How does a nanobody grip a helical surface where aromatic and aliphatic side chains lie among charged ones? It must bury the greasy groups while leaving the polar ones with partners or water. Our target is a bacterial DUF433 domain-containing protein.

Target sequence: MKPKEIDYLHITVDKNICGGRPIIKGTRTSVANIAGYYLMGLTPEEIQRELPHLNLSQVFDALAFYLDHRETIDREIEQDREEVVSIEFPAGKY

Starting nanobody: QVQLVETGGGLVQPGGSLRLSCTASGFDFNYGTMNWVRQAPGKGLEWLSSITLRSGGTTYADSVKGRFTISRDNAKNTLYLQMNSLQPDDTAVYFCARSEGPFLPSGMGYWGQGTQVTVSS

The two are predicted to dock like this:
């Protein structure tokens, strides 16, 4: 009899959200975003305060996922740092 | 509506200093990430620095580390960039931006109109 596997309660993928990157279930917040804050030196509690739509268990779940999948998530973070992002101006163009 | 207005640009000699300000309205300036980005003539956008508004965590691009300092005053809804040891290749339009992630490229953002900084003899 195999042991029951218990995965990440709060982590999912959705191909229509963040290009299918791992996200917090029910949000558009990616694990890479949370891991990026962690690499800046923020504690899990500080991260939650910057992302008030999340609770602390969701933050910890994302960090655990990150630590278990470093290669993939680090690649996503590096892509974000190198990529030019489309920018929306709330008012009209120049 | 979200508005970001940069001020403090101008003409400065090489080796000089400037402090840029970005006044924000239309969102809660007590959490999330603010950024400085620049665009030199004929070049793409270059991310410079980020700060988390609640905790004050900062990061810098290697090109400006040690010369530029990002800060904020949440009571004034204002983001700052202190720029020291300016050189001609720092000439650019400087933008402040709000992002949902820790670094600007990771999400959609709101941008100001920019302020021109020119470093020239």
């Amino acid at each position: 009899m195999k042991p029951k596997e218990i995965d990440y309660l709060h982590i999912t993928v959705d191909k229509n959200i963040c290009g299918g990157r791992p996200i917090i279930k029910g949000t558009r917040t990616s694990v890479a975003n949370i891991a990026g804050y962690y690499l800046m030196g923020l504690t899990p509690e500080e991260i939650q305060r910057e992302l008030p739509h999340l609770n602390l268990s969701q933050v910890f779940d994302a960090l655990a996922f990150y630590l278990d999948h470093r290669e993939t998530i680090d690649r996503e973070i590096e892509q974000d740092r190198e990529e030019v992002v489309s920018i929306e101006f709330p008012a009209g163009k120049y | 509506q979200v508005q970001l207005v940069e001020t403090g640009g101008g003409l400065v000699q090489p080796g000089g200093s400037l402090r840029l300000s970005c006044t924000a309205s239309g969102f809660d300036f007590n959490y999330g990430t603010m950024n400085w980005v620049r665009q030199a003539p004929g070049k793409g956008l270059e991310w410079l620095s980020s700060i988390t508004l609640r905790s004050g965590g900062t990061t810098y691009a290697d090109s400006v580390k040690g010369r530029f300092t990002i800060s904020r005053d949440n009571a004034k809804n204002t983001l700052y960039l202190q720029m020291n040891s300016l050189q001609p290749d720092d000439t650019a339009v400087y933008f402040c931006a709000r992002s949902e992630g820790p670094f600007l490229p990771s999400g959609m953002g709101y941008w100001g109109q920019g302020t021109q900084v020119t470093v020239s003899s």

Every structure and binding effect here comes from computation rather than experiment. Numbering runs sequentially along each chain, and residues belong to the nanobody unless marked as the target's. Each design is built on and compared with the template, the best design so far.

Problem: What does the swap T33->V do in CDR1?

Solution: It is predicted to be tolerated, with no real gain, so the template stays. Threonine hydrogen-bonds to target Y37, whereas valine, similar in shape but lacking the hydroxyl, rests against it. The pose shifts, and a new bond from R54 to the target R49 backbone may offset contacts lost by Y31 and G32.

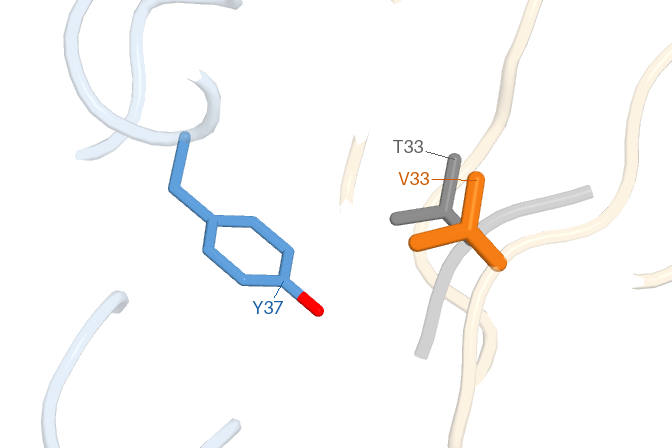
T33->V beside target Y37, with the old side chain gray, the new one orange and target residues blue. Only one of the repeated predictions is pictured each time, with dashes for its possible hydrogen bonds; only those that persist from model to model count as bonds in the text.

Problem: What about E100->A with G101->A in CDR3?

Solution: The pair is predicted to impair binding. Both original residues only graze the target around its Y37, yet no reliable pose emerges after the swaps. Those faint contacts do not explain the loss.

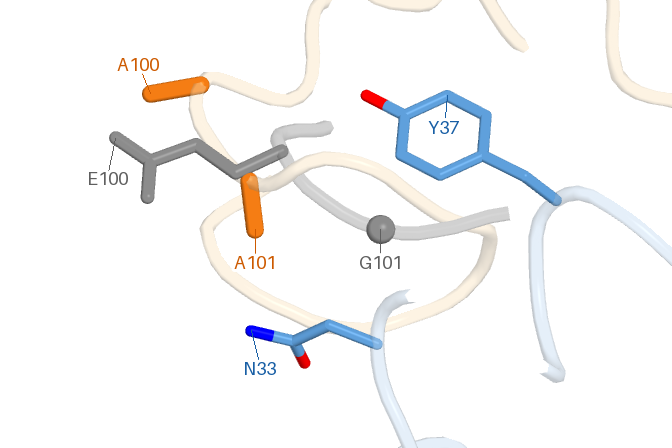
E100->A and G101->A with target N33 and Y37.

Problem: How does T59->I in CDR2 fare with F103->G in CDR3?

Solution: This design is expected to be a stronger binder and becomes the template. Isoleucine keeps threonine's contact with target M40. Glycine gives up the ring's packing against target I77 and R81, merely brushing target D80. The pose shifts, perhaps helped by a more flexible loop, though neither swap can be credited alone.

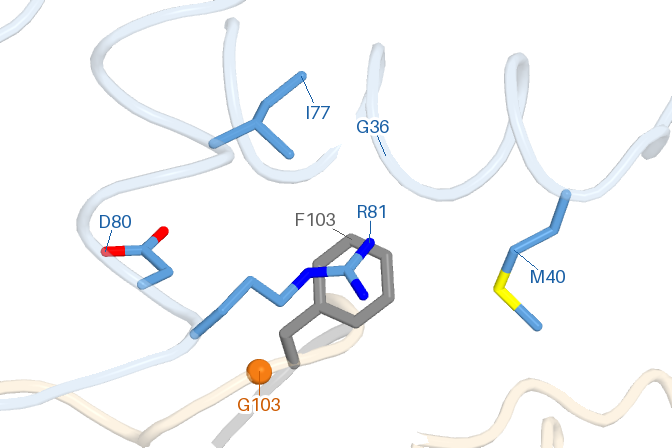
F103->G with target I77, D80 and R81.

Problem: What if T33->V accompanies P102->Y in CDR3?

Solution: The result is expected to be a weaker binder. Proline lies against target G36, Y37 and M40, while tyrosine, in a shifted pose, meets target L51 and H53 instead. Position 33 loses its hydrogen bond to target Y37, and G32 its bonds to target E50.

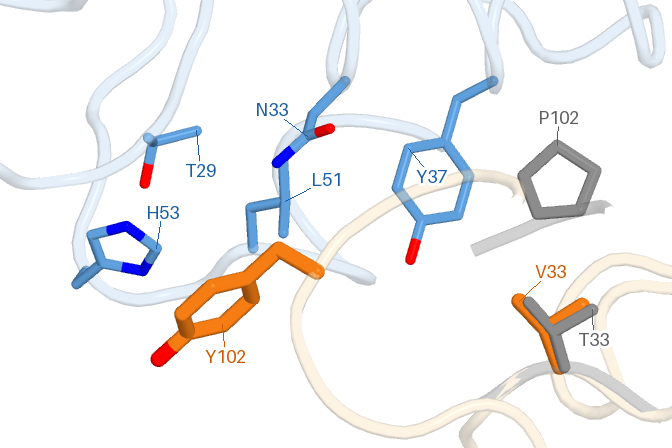
P102->Y and T33->V with target Y37, L51 and H53, the old binder overlaid on the new pose.

Problem: What follows from T33->R with E100->D?

Solution: These swaps are predicted to be severely damaging, leaving no dependable pose. In the template, T33 bonds to target Y37, and E100 now bonds to target T29 and lies against target L51. Arginine may be too bulky, or aspartate too short.

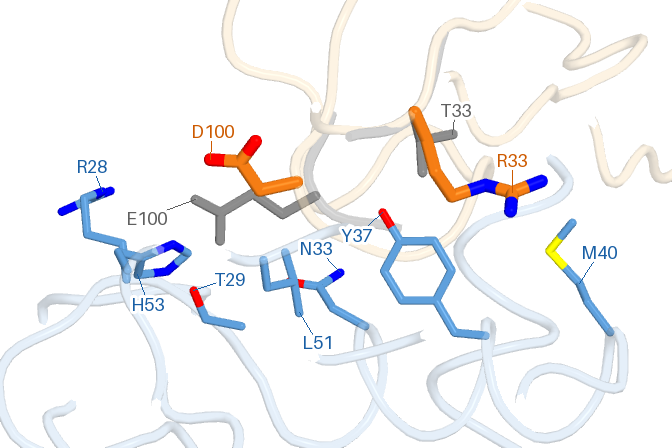
E100->D and T33->R on the earlier pose, with target T29, Y37 and L51.

Problem: Suppose we introduce two lysines, G32->K in CDR1 and G101->K?

Solution: This is predicted to impair binding greatly. The G32 backbone bonds to target E50, and G101 skims target N33 and Y37. The variant cannot be placed reliably, possibly because long side chains lack room.

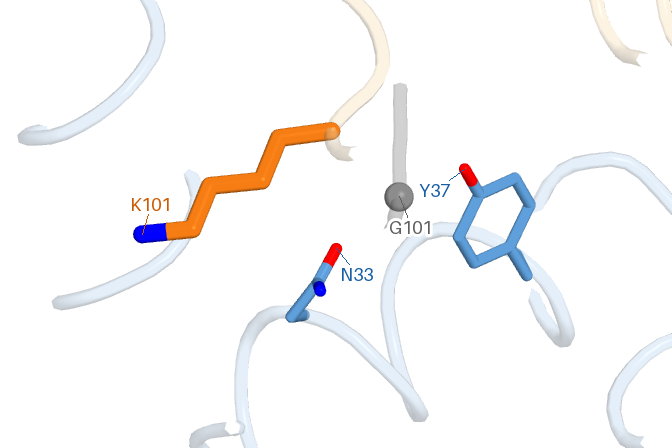
G101->K beside target N33 and Y37.

Problem: How do Y31->N in CDR1 and R54->H in CDR2 perform?

Solution: The design is expected to be a much weaker binder, with an uncertain pose. Removing R54 should ease repulsion from target R49, but it also sacrifices packing there. Asparagine, meanwhile, probably cannot replace the Y31 ring against target E50 and P52.

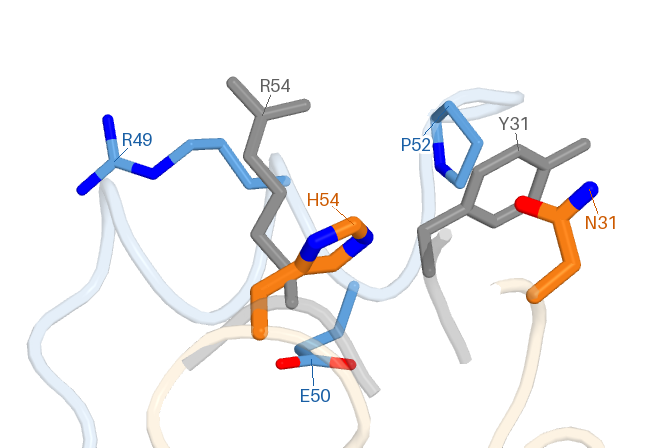
R54->H and Y31->N with target R49, E50 and P52.

Problem: What happens with I59->Y and G101->V?

Solution: The combination is predicted to be highly damaging, and no clear pose results. Both swaps add bulk, one against target M40 and the other near target N33 and Y37, so either could crowd the interface.

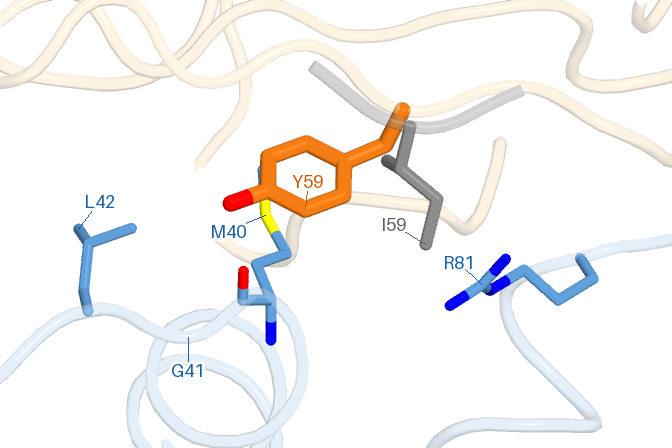
I59->Y on the earlier pose, with target M40 and L42.

Problem: And G32->M with G103->Y?

Solution: This design is expected to be a far weaker binder and finds no settled pose. Methionine may disturb the backbone bonds to target E50, or a ring near target D80 may undo the arrangement that glycine allows.

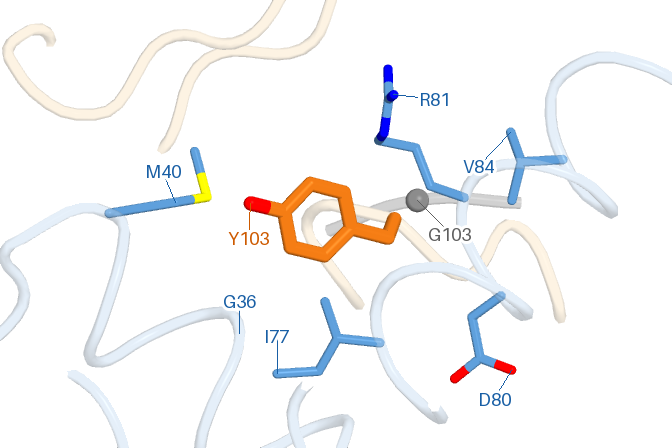
G103->Y with target I77, D80 and R81.

Problem: What comes of T52->Y in CDR2 with P102->Q?

Solution: Together they are predicted to impair binding severely, leaving the pose unresolved. T52 nestles among target Y37, M40, L42 and E50, and P102 shares the first two of those partners. A large ring or a flexible amide plausibly fits this patch poorly.

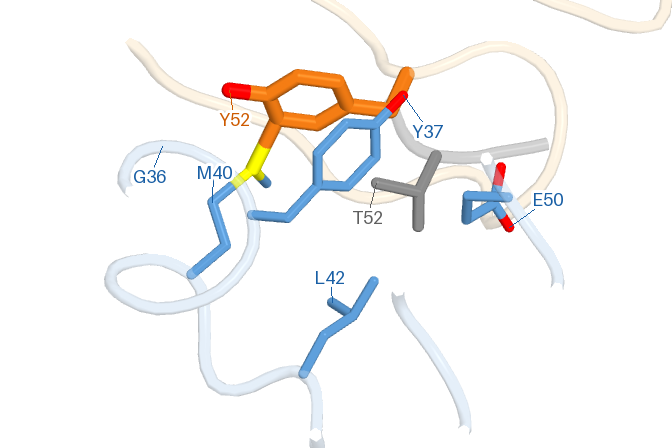
T52->Y among target Y37, M40, L42 and E50.

Problem: Consider G32->A with L104->Y in CDR3. What changes?

Solution: The swaps are predicted to be very damaging, with no trustworthy pose. Both template residues make backbone-to-backbone bonds, G32 with target E50 and L104 with target D80. Added bulk could pull either pairing apart.

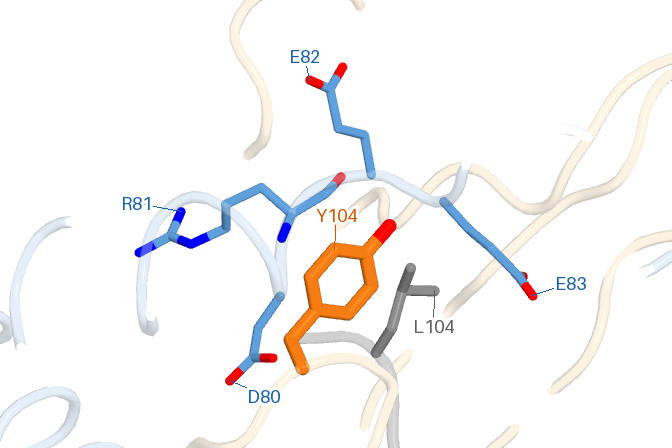
L104->Y on the earlier pose, with target D80, E82 and E83.

Problem: What do S99->I and L104->H do within CDR3?

Solution: They are predicted to impair binding. Position 99 moves from the edge of target Y37 onto target V84 and I87. Histidine loses leucine's contacts with target D80, E82 and E83 and scarcely reaches target N33. The shift also costs Y31 and G32 contacts with target E50, which the new packing apparently cannot repay.

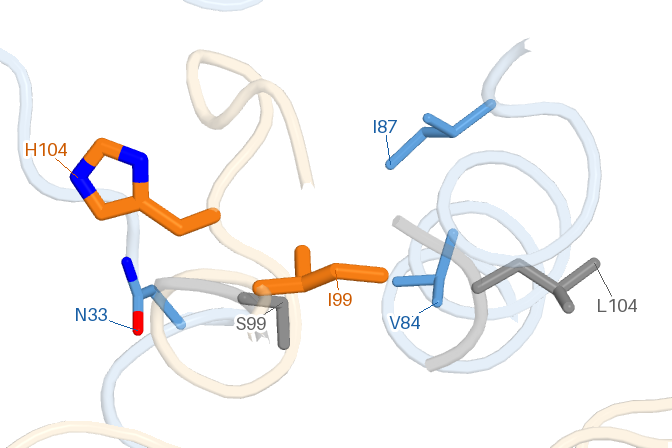
L104->H and S99->I with target N33, V84 and I87, the old binder overlaid on the new pose.

Problem: How does E100->T fare alone?

Solution: The design is expected to be a weaker binder. Glutamate reaches target T29, Y37 and L51, whereas threonine holds no lasting contact and the pose moves. Glutamate's length, as well as its carboxylate, probably matters.

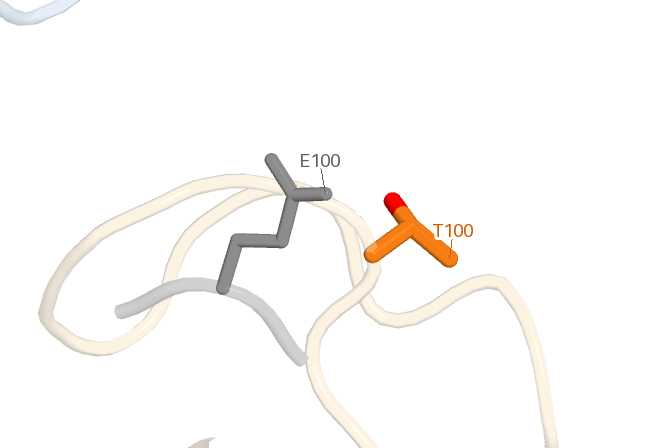
E100->T, with the old binder overlaid on the new pose.

Problem: And G32->K by itself?

Solution: It is predicted to be severely damaging. Lysine might seem a natural partner for target E50, but the template engages that residue through the glycine backbone, and the variant has no convincing pose. Close approach seems to count for more than opposite charge.

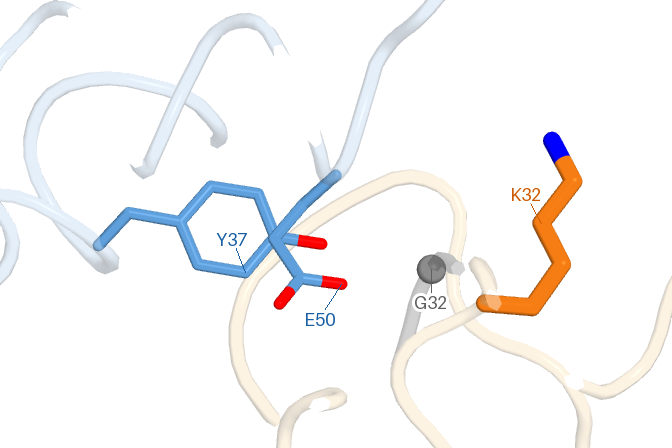
G32->K on the earlier pose, with target Y37 and E50.

Problem: What if Y31->N comes with S99->R?

Solution: This is expected to be a much weaker binder, with no assured pose. The ring against target E50 and P52 disappears, and a long cation replaces a serine near target Y37. Both designs containing N31 suffer, which implicates that swap without isolating it.

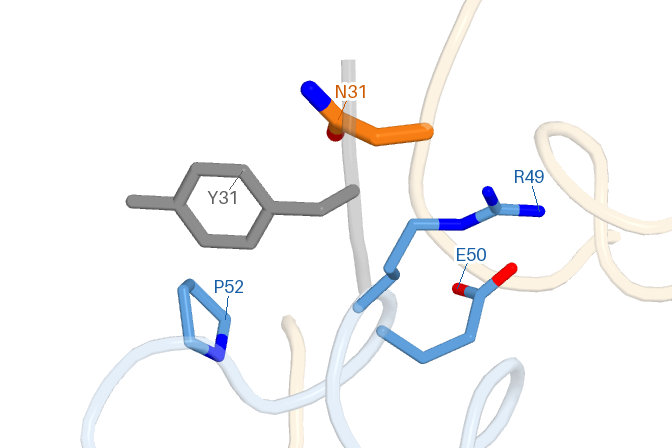
Y31->N with target R49, E50 and P52.

Problem: What does G57->A do in CDR2?

Solution: It is predicted to be advantageous and joins the template. Glycine lightly touches target M40, and alanine also brushes target L42. The methyl may extend hydrophobic cover or steady the loop, though such light contacts settle little. Elsewhere, the charge of R54 no longer sits close to target R49.

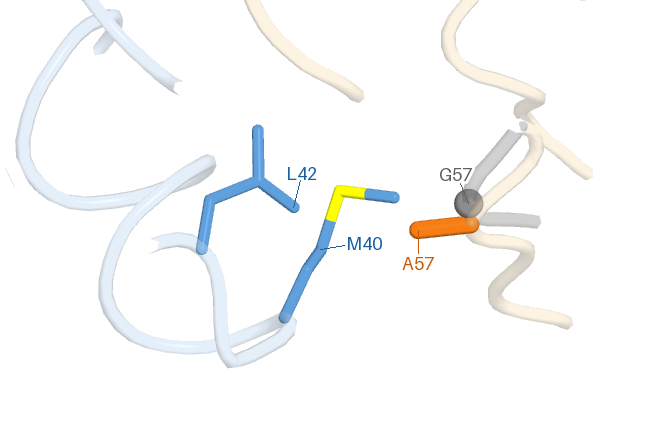
G57->A beside target M40 and L42.

Problem: What is the effect of T52->N?

Solution: It is predicted to impair binding sharply. Asparagine bonds to target E50 and touches target L42, but abandons threonine's packing against target Y37 and M40. R54 gains a salt bridge to target E50 in the shifted pose, while G32 and T33 each lose a hydrogen bond. New polar contacts seem a poor exchange for the original fit.

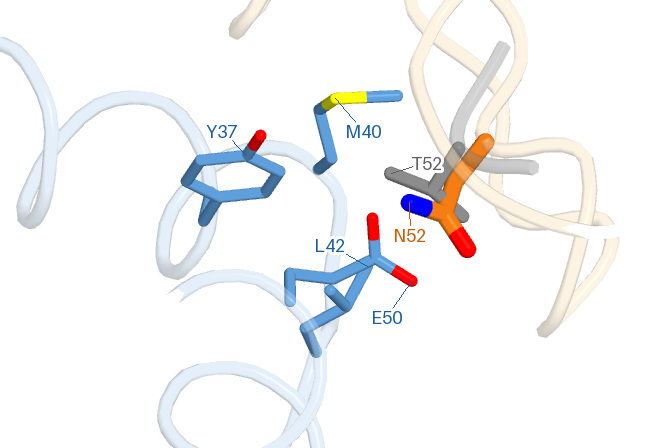
T52->N among target Y37, M40, L42 and E50.

Problem: How does I59->T fare with P105->I in CDR3?

Solution: The pair is predicted to improve binding and is carried forward. Position 59 still meets target M40. Proline hardly reaches target S86, whereas isoleucine lies against target R81 and E82 and bonds through its backbone to target D80. Unlike proline, it has a backbone NH to donate, which may explain why it takes over that pairing from L104. Neither swap is tested alone.

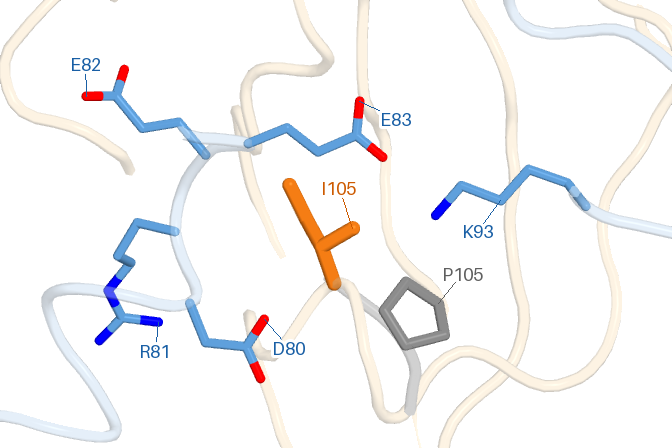
P105->I with target D80, R81 and E82, the old binder overlaid on the new pose.

This last design is the best overall and is expected to be a far stronger binder than the start. It carries G57->A, F103->G and P105->I, with position 59 back to threonine.

Final nanobody: QVQLVETGGGLVQPGGSLRLSCTASGFDFNYGTMNWVRQAPGKGLEWLSSITLRSGATTYADSVKGRFTISRDNAKNTLYLQMNSLQPDDTAVYFCARSEGPGLISGMGYWGQGTQVTVSS

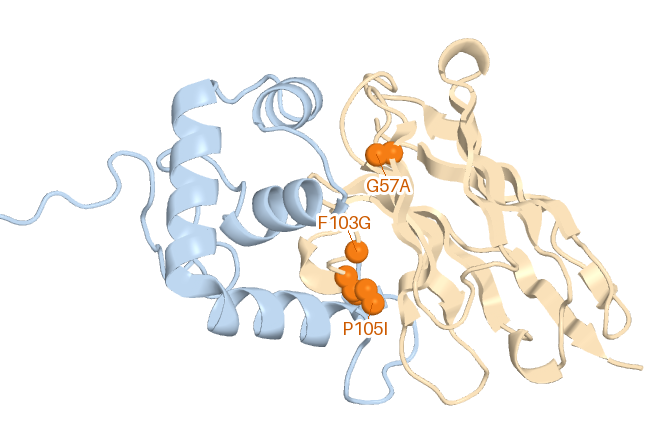
The final complex, with the target pale blue, the binder pale orange and side chains that differ from the start as orange spheres.

What, then, does this target want? Around target E50, the predictions favor an aromatic Y31, a glycine at 32 and hydrogen bonds from S55 and the R54 backbone. Around target Y37 and M40, they favor compact residues: T52, P102, A57, and threonine at 33, where valine alone is tolerated. Position 59 takes threonine or isoleucine. In CDR3, they favor a long glutamate at 100, glycine at 103, and aliphatic L104 and I105, with backbone available to pair with target D80. They disfavor enlarging G32, combinations that enlarge G101 or put rings at 102 or 104, and trading snug packing for extra polar contacts.